The target was proteasome assembly chaperone 3 from Metschnikowiaceae: MNANDKLQAQKQTCTISASFGSDNIDFHSISFTDKLILNIMVNGAMDASFDIPLLTLSTINRSIQQEDSLGPEPVVLMGDPNNLKAQLIASQVGKVVSQLREPRNVILSISSRWFGKADGIAEGDFEKLMFVLQNVKTLLD

The starting binder was an antibody Fv: VH: QVQLVQSGAEVKKPGASVKVSCKASGYLSAYDSIHWVRQAPGQGLEWMGYIYPGDGLTKYNEKFKGKATMTSDTSASTAYMELSSLRSDDTAVYYCARANFLYFLVLDYWGQGTTVTVSS VL: DIVMTQSPSTLSASVGDRVTITCKASQSILFRLAWYQQKPGKAPKLLISDASTLRSGVPSRFSGSGSGTEFTLTISSLQPDDFATYFCQQAFSLPRTFGQGTKLEIK

Backbone model:
Amino acid sequence: MNANDKLQAQKQTCTISASFGSDNIDFHSISFTDKLILNIMVNGAMDASFDIPLLTLSTINRSIQQEDSLGPEPVVLMGDPNNLKAQLIASQVGKVVSQLREPRNVILSISSRWFGKADGIAEGDFEKLMFVLQNVKTLLD
Amino acid sequence: QVQLVQSGAEVKKPGASVKVSCKASGYLSAYDSIHWVRQAPGQGLEWMGYIYPGDGLTKYNEKFKGKATMTSDTSASTAYMELSSLRSDDTAVYYCARANFLYFLVLDYWGQGTTVTVSS
Amino acid sequence: DIVMTQSPSTLSASVGDRVTITCKASQSILFRLAWYQQKPGKAPKLLISDASTLRSGVPSRFSGSGSGTEFTLTISSLQPDDFATYFCQQAFSLPRTFGQGTKLEIK
């Protein structure tokens, strides 16, 4: 990526903050032509990062396919690669982004510990996920 | 693939209770929940709540708190729903259905339904 | 609670017709909508998840679209097997809620 690409993208940085119970969650994005940086901090912390390759053929085909799928498979950049719940969250964030923007790769950072243990469903996990997806939509609309 | 088989039809008097069973064939993971859905005669579908059979985590629709109690027996791969203090407007078909958190809680496999009739 | 409103409540159509059923949510549910088909005396059958993802084994004449608050189910060429009641359901929040149903009848 050259300097003209960065200038032409006219960096669009957006931030929103929201509360979930006693937790403060900050949503931050930096938009580039072919990449989106998305940070979701819980009380100022993040502990996992993913590369979500939304430009793949399988991602495009899934949006028009007749099969159930979990969405694009995220690549773990930082954090526990065996945390299926965190990978599901990343995949679903990518799905929301693909509904709002032209397909592009997403670098996502989140707090996986906010969602409890990696190997099952904790009380409130569904509500937390929907809260995240709604605020990602608000951030990127 | 999961198949859900429910207990047979029940006829009860007002004030009684009923316990409906839902036996799963095949494996249920920690991400699988069993949901209960009511359909009164000629009416639509009404979500009652769910249970995760593995650890017993439940969630009830507020409308059915105190009316419905959901339990499970993991060794028998069976979920149960008990309805207490039955009234004539509890007459309905009661379905169990499987949802998976990884597919965002859509109800992809349904039992055949259990008709509960409450009459004096 | 999120109210799901279907229209029409009853739809009369002939084999070969294209039919559209609409589902409206009282607030945004993103793309978290499922469609079910129910025939008399039978349990509902999942057709579509996430607004537009067709369940394996469901004929390609069924399609879904929409996001936010408005969603549609379309059958491109109605077959005799398609006469049934159709329900939408939001999978966005608890309690899970269904539309009141659309009965598709033979004309």

The site comprised two helical stretches, Leu84 to Gln99 and Asp125 to Lys137, and loops around Asp68 and Ile121. Binder residues carry the prefix H: (heavy chain) or L: (light chain), target residues carry none, and numbering is sequential along each chain. All structures and effects came from comparing computed predictions, and none was measured.

The first mutant combined H:Leu57Val, L:Leu30Ile and L:Arg32Tyr. If these swaps were made, the prediction ran, the antibody would bind better than the starting design. L:Tyr32 kept the arginine's hydrogen bond to Gln92 and lay against Val96 and Leu133 instead of Met130, a plausible setting for an aromatic ring. L:Ile30 exchanged Leu133 for Val96, and H:Val57 stayed against Glu123. Their effects were not separated, and all three entered the running best.

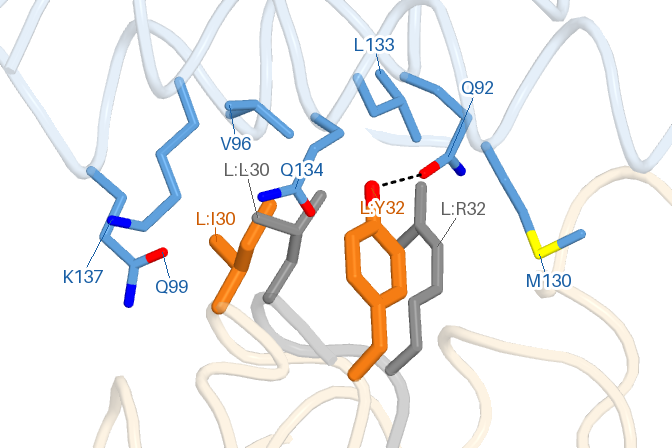
L:Leu30Ile and L:Arg32Tyr near Gln92, Val96, Met130 and Leu133, with old side chains gray, new ones orange and target residues blue. Each close-up shows one of several predicted models, with close polar atoms joined by dashes; the discussion ignores those that don't recur across predictions.

The L:Tyr32Lys variant was predicted to be a far weaker binder than the running best. Lysine still hydrogen-bonded to Gln92, but traded Val96 and Leu133 for Met130, much like the original arginine. This suggested that the value of tyrosine lay in covering hydrophobic surface with its ring.

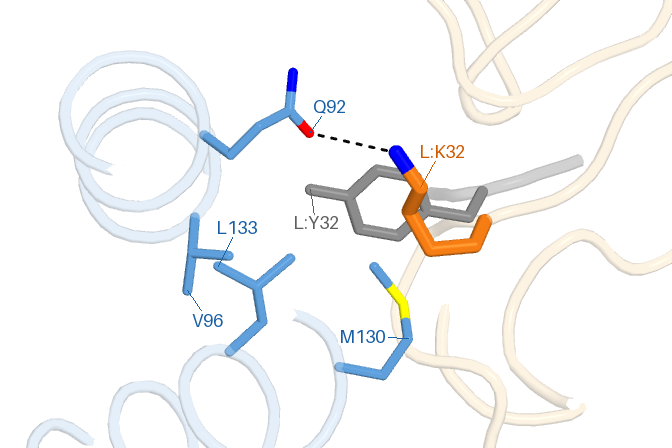
L:Tyr32Lys beside Gln92, Val96, Met130 and Leu133.

There was reason to expect that L:Arg96Phe would strengthen binding, and it was carried forward. Both side chains rested on Phe126, but a phenyl ring probably made a better partner for this aromatic residue and avoided the cost of partly burying a charge.

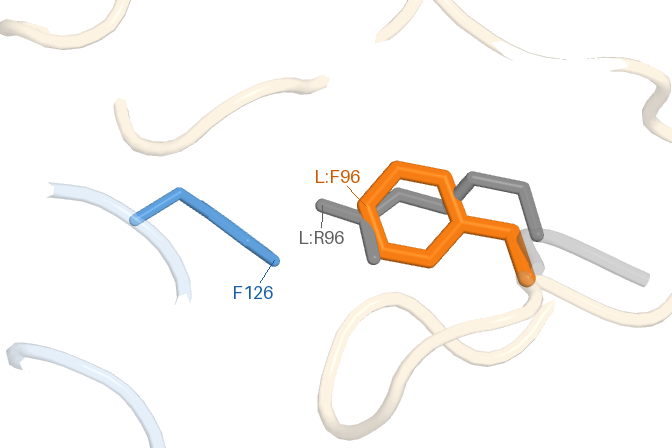
L:Arg96Phe beside Phe126.

As I read the predictions, H:Asp55Phe, L:Ser28Trp and L:Phe31Gln together were a loss for binding. H:Phe55 reached Gly120, and L:Trp28 kept the contact with Lys137. L:Gln31, however, replaced packing across Lys95, Val96 and Gln99 with a hydrogen bond to Gln99, possibly a poor exchange, although it was not tested alone.

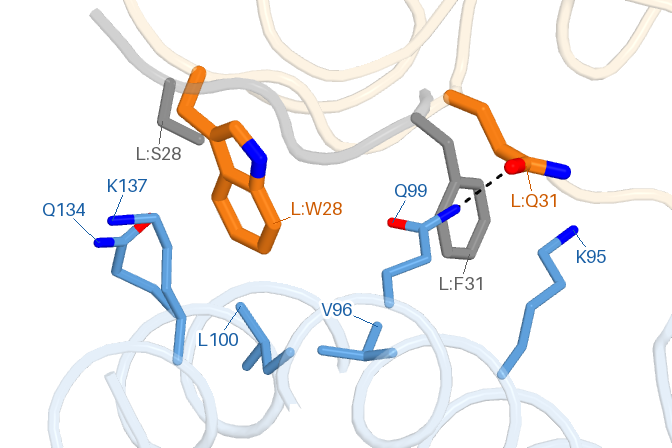
L:Phe31Gln and L:Ser28Trp with Lys95, Val96, Gln99 and Lys137.

With H:Tyr52Phe, H:Tyr103Ser and H:Phe104Gly, the modelled complex seemed more loosely bound. H:Phe52 remained on Ile121, but H:Ser103 gave up Asp68, and H:Gly104 only grazed Gln92. Removing two rings from CDR-H3 may have cost more than new hydrogen bonds elsewhere returned.

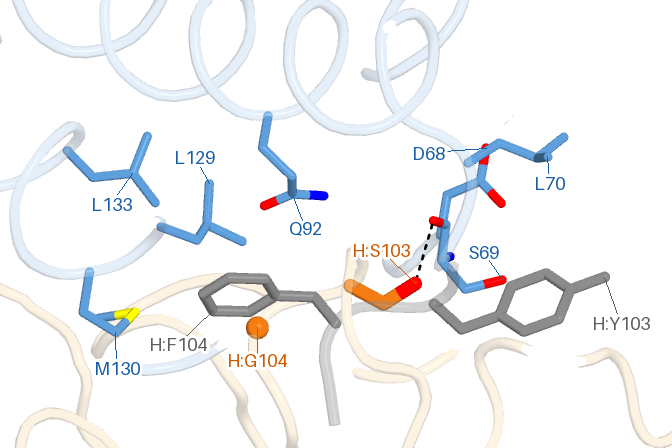
H:Tyr103Ser and H:Phe104Gly near Asp68, Ser69 and Gln92.

If L:Leu54Asp, L:Ala91Leu and L:Leu94Trp were introduced, the antibody was expected to bind about equally well. L:Trp94 retained Phe126 and Glu127 and added a hydrogen bond to the latter, while the other two residues hardly reached the target. The added contacts, including a salt bridge from L:Arg55 to Asp68, brought no evident benefit, and the running best stood.

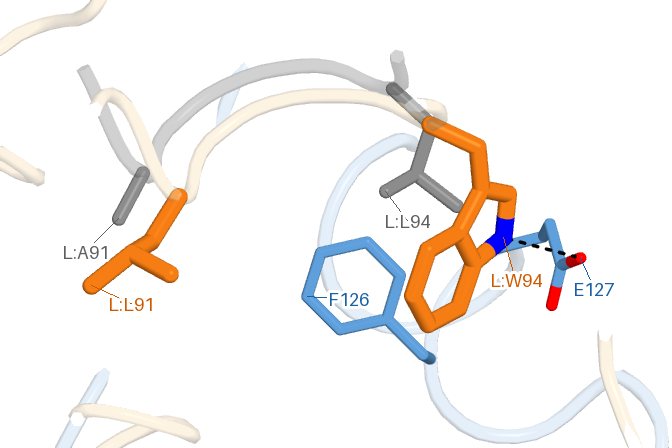
L:Leu94Trp and L:Ala91Leu beside Phe126 and Glu127.

The L:Ile30Leu mutant was essentially no different from the running best in predicted binding, so isoleucine stayed. Leucine lost Gln99 but held Val96 and Lys137, suggesting that either isomer could fill this position.

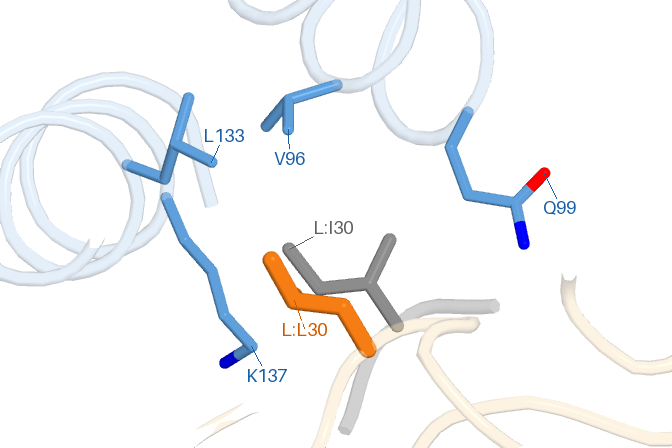
L:Ile30Leu among Val96, Gln99, Leu133 and Lys137.

There were grounds to expect that H:Leu105Phe, L:Asp50Phe and L:Leu94Arg would make binding much weaker. The antibody could no longer be placed reliably on the target, so its new contacts were unknown. The swaps removed a salt bridge to Lys95 and altered two leucines that had touched Phe126, and any of these could have been responsible.

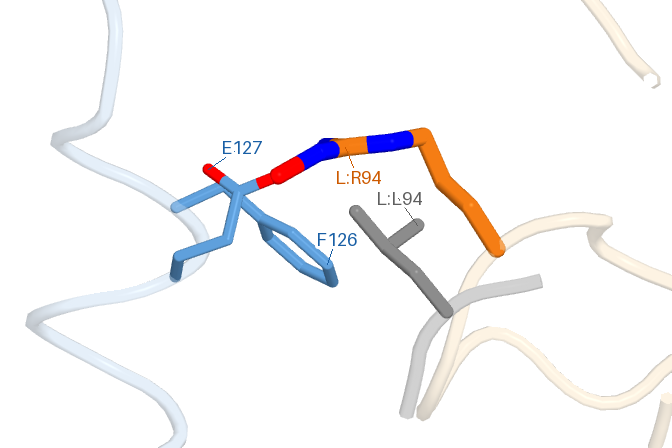
L:Leu94Arg with Phe126 and Glu127.

In my reading, L:Ser56Lys was a non-event for predicted binding, and it was not retained. Serine had only brushed Gln65, and lysine did no more at Gln66 and Glu67. A nearby opposite charge apparently offered little without a salt bridge.

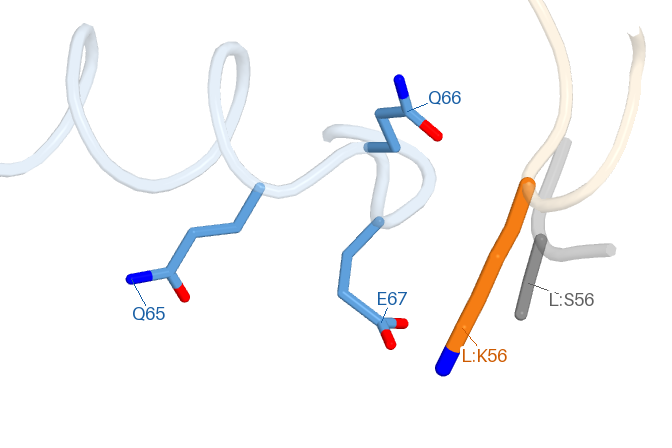
L:Ser56Lys near Gln65, Gln66 and Glu67.

With H:Tyr103His, H:Phe104Trp and L:Phe31His, the computed complex appeared less tightly bound. H:His103 kept Asp68, and H:Trp104 extended from Gln92 to Leu129, Met130 and Leu133. L:His31 lost Val96, as glutamine had, hinting that polar side chains suited this position poorly, though the heavy-chain swaps may have contributed.

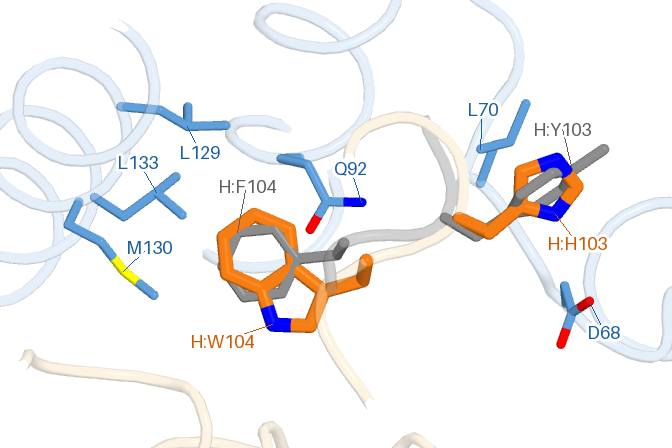
H:Phe104Trp and H:Tyr103His with Asp68, Gln92, Leu129, Met130 and Leu133.

If L:Ser93Ile was made, binding was predicted to remain about the same. Isoleucine packed against Gln134, which serine had scarcely reached, but a hydrophobic contact with a polar side chain was presumably worth little. Serine was kept.

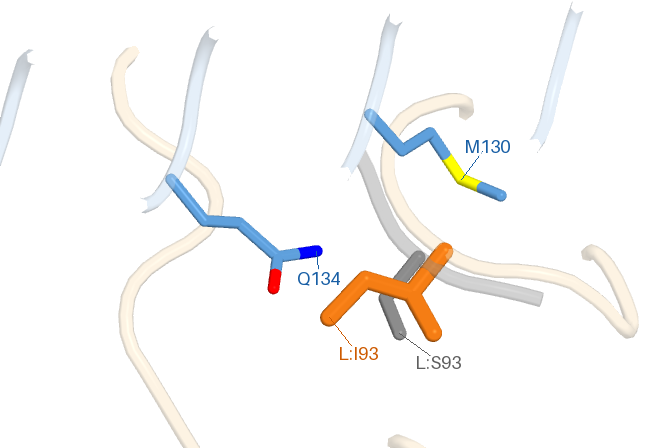
L:Ser93Ile beside Met130 and Gln134.

The mutant carrying H:Tyr31Asp, H:Asp55Phe and L:Leu54Ser was a far weaker predicted binder than the running best. H:Tyr31 had hydrogen-bonded to the backbone of Ala118 and Gly120 and lain against Gly120 and Ile121, whereas aspartate merely skimmed Ile121. H:Phe55 gained contacts on that loop, and L:54 remained marginal. Loss of the tyrosine was the likeliest cause, though it was not isolated.

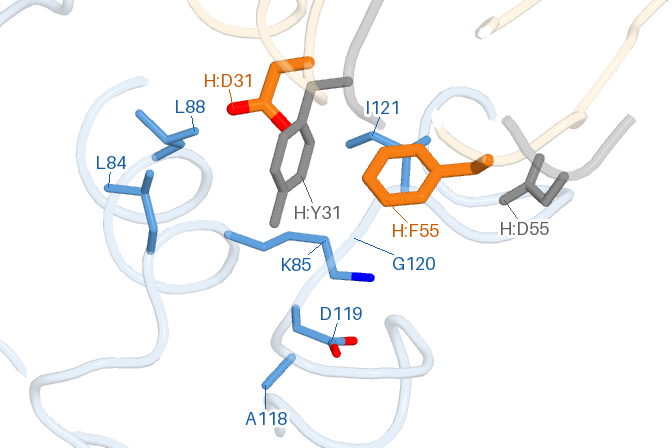
H:Tyr31Asp and H:Asp55Phe near Ala118, Gly120 and Ile121.

H:Val57Leu could be expected to make binding stronger, and it joined the running best, restoring the starting residue. Leucine kept the valine's contacts with Ala122 and Glu123 and also reached Ile121, probably through its greater length. The first mutant had therefore presumably improved despite its valine.

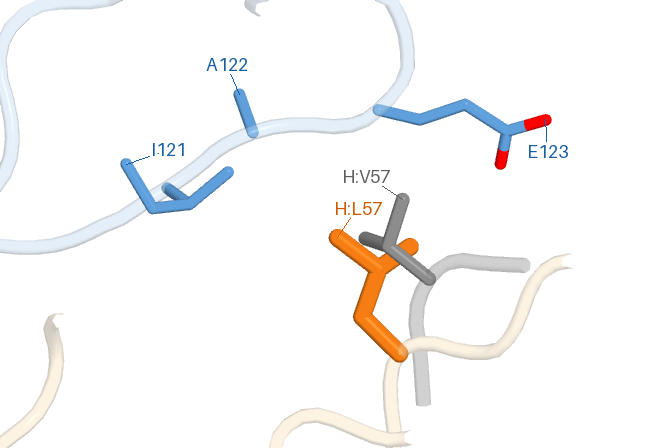
H:Val57Leu beside Ile121, Ala122 and Glu123.

As I saw it, H:Ala99Phe, H:Phe104Asn and L:Ile30Leu together were a gain for predicted binding, and all were carried forward. H:Phe99 reached Phe126, where alanine had made no lasting contact. H:Asn104 relinquished Gln92, Leu129, Met130 and Leu133, while H:Leu105 shifted from Phe126 to Gln92 and L:Leu30 added Gln134. Since L:Ile30Leu had earlier been neutral, the CDR-H3 pair probably mattered more, but neither swap could be credited alone.

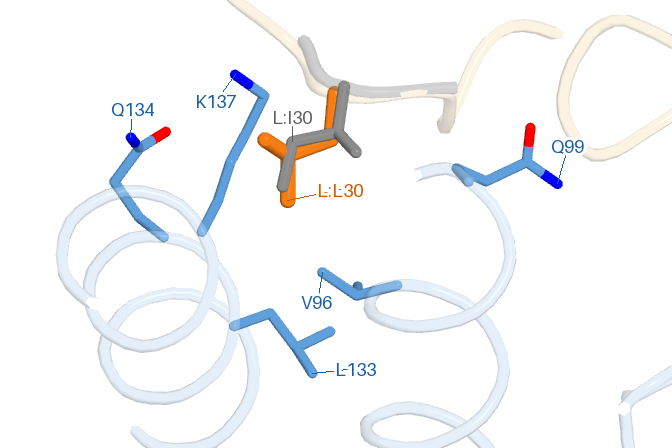
L:Ile30Leu with Leu133, Gln134 and Lys137.

With H:Tyr31Phe, the modelled complex seemed about as tightly bound, and tyrosine was retained. Phenylalanine lost the hydrogen bonds to the target backbone, but still covered Asp119, Gly120 and Ile121 and added Lys85. The ring thus appeared to matter more than its hydroxyl.

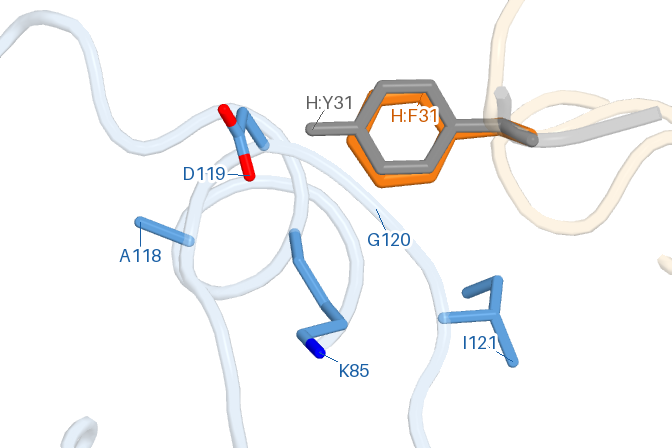
H:Tyr31Phe near Lys85 and Ala118 to Ile121.

If H:Tyr103Phe, L:Leu30Tyr and L:Phe31Leu were combined, the antibody was predicted to bind far worse. H:Phe103 gained contacts with Asp68, Leu70 and Gln92, and L:Tyr30 hydrogen-bonded to Thr138. However, L:Tyr30 left Leu133, and L:Leu31 lost Lys95 and Val96. The poorer hydrophobic packing of CDR-L1 may have outweighed the additions.

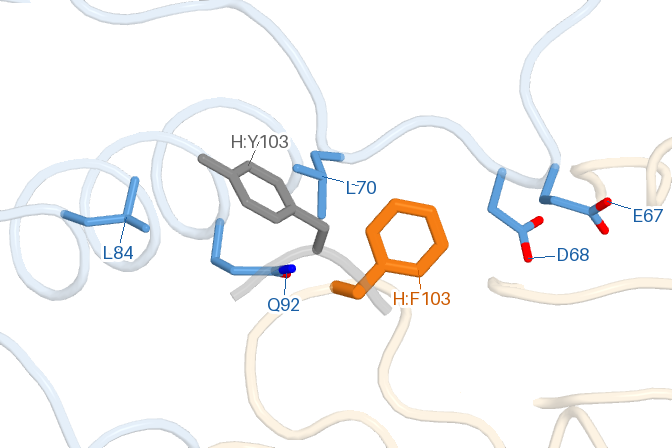
H:Tyr103Phe with Asp68, Leu70 and Gln92.

The H:Lys59His, L:Ser28Tyr and L:Leu30Asn mutant was computed to be a much weaker binder than the running best. Histidine forfeited the lysine's salt bridge to Glu127, and L:Asn30 lost Leu133 and Gln134, keeping only Lys137, which L:Tyr28 also reached. Either loss could have accounted for the result.

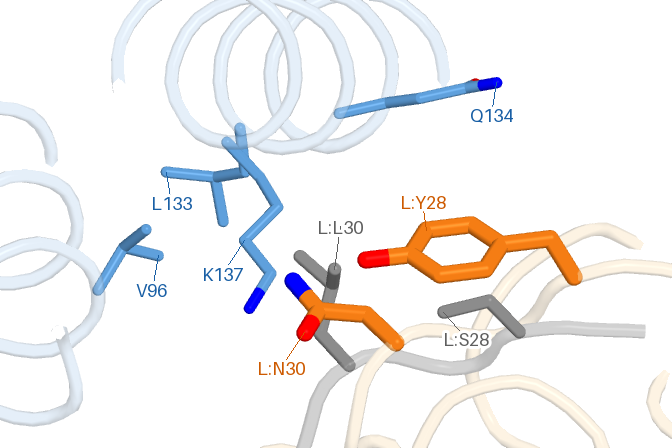
L:Leu30Asn and L:Ser28Tyr near Leu133, Gln134 and Lys137.

The best design overall was the mutant that introduced H:Ala99Phe, H:Phe104Asn and L:Ile30Leu, and it was predicted to bind far better than the start. Because H:57 and L:30 had returned to leucine, its net changes were H:Ala99Phe, H:Phe104Asn, L:Arg32Tyr and L:Arg96Phe.

Its sequence was: VH: QVQLVQSGAEVKKPGASVKVSCKASGYLSAYDSIHWVRQAPGQGLEWMGYIYPGDGLTKYNEKFKGKATMTSDTSASTAYMELSSLRSDDTAVYYCARFNFLYNLVLDYWGQGTTVTVSS VL: DIVMTQSPSTLSASVGDRVTITCKASQSILFYLAWYQQKPGKAPKLLISDASTLRSGVPSRFSGSGSGTEFTLTISSLQPDDFATYFCQQAFSLPFTFGQGTKLEIK

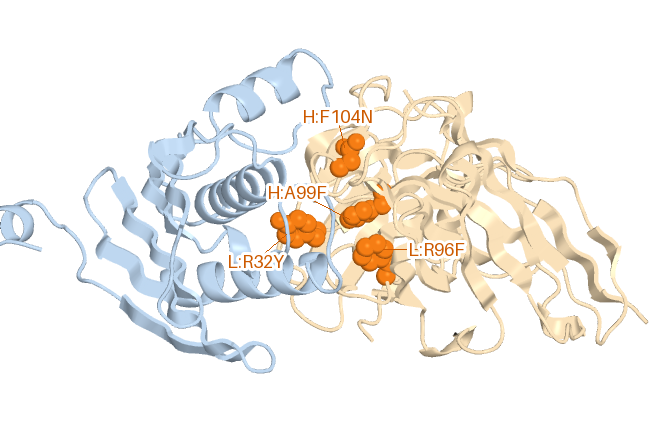
The whole final complex, with the target pale blue, the binder pale orange and side chains that differ from the start as orange spheres.

Taken together, the predictions favored aromatic and aliphatic cover on three parts of the target. Around Phe126 they preferred phenylalanine to arginine at L:96, alongside H:Phe99, H:Phe101 and L:Leu94 in the best design. Across Gln92, Val96 and Leu133 they favored tyrosine at L:32, supplying both a ring and a hydrogen bond, with leucine or isoleucine at L:30 and, on the evidence of combined swaps, phenylalanine at L:31. On the Ile121 loop they accepted tyrosine or phenylalanine at H:31 and preferred leucine to valine at H:57. A ring at H:104 was dispensable, at least when H:Phe99 was present.

The predictions argued most directly against lysine at L:32. Less certainly, since the swaps came in groups, they disfavored small polar residues at H:31 and L:30, replacement of L:Phe31, and removal of the salt bridges from L:Asp50 to Lys95 and from H:Lys59 to Glu127. Extra charge at L:56 or bulk at L:93 made little difference, so the modelled interface seemed to reward close cover of its hydrophobic patches more than added contacts at its margins.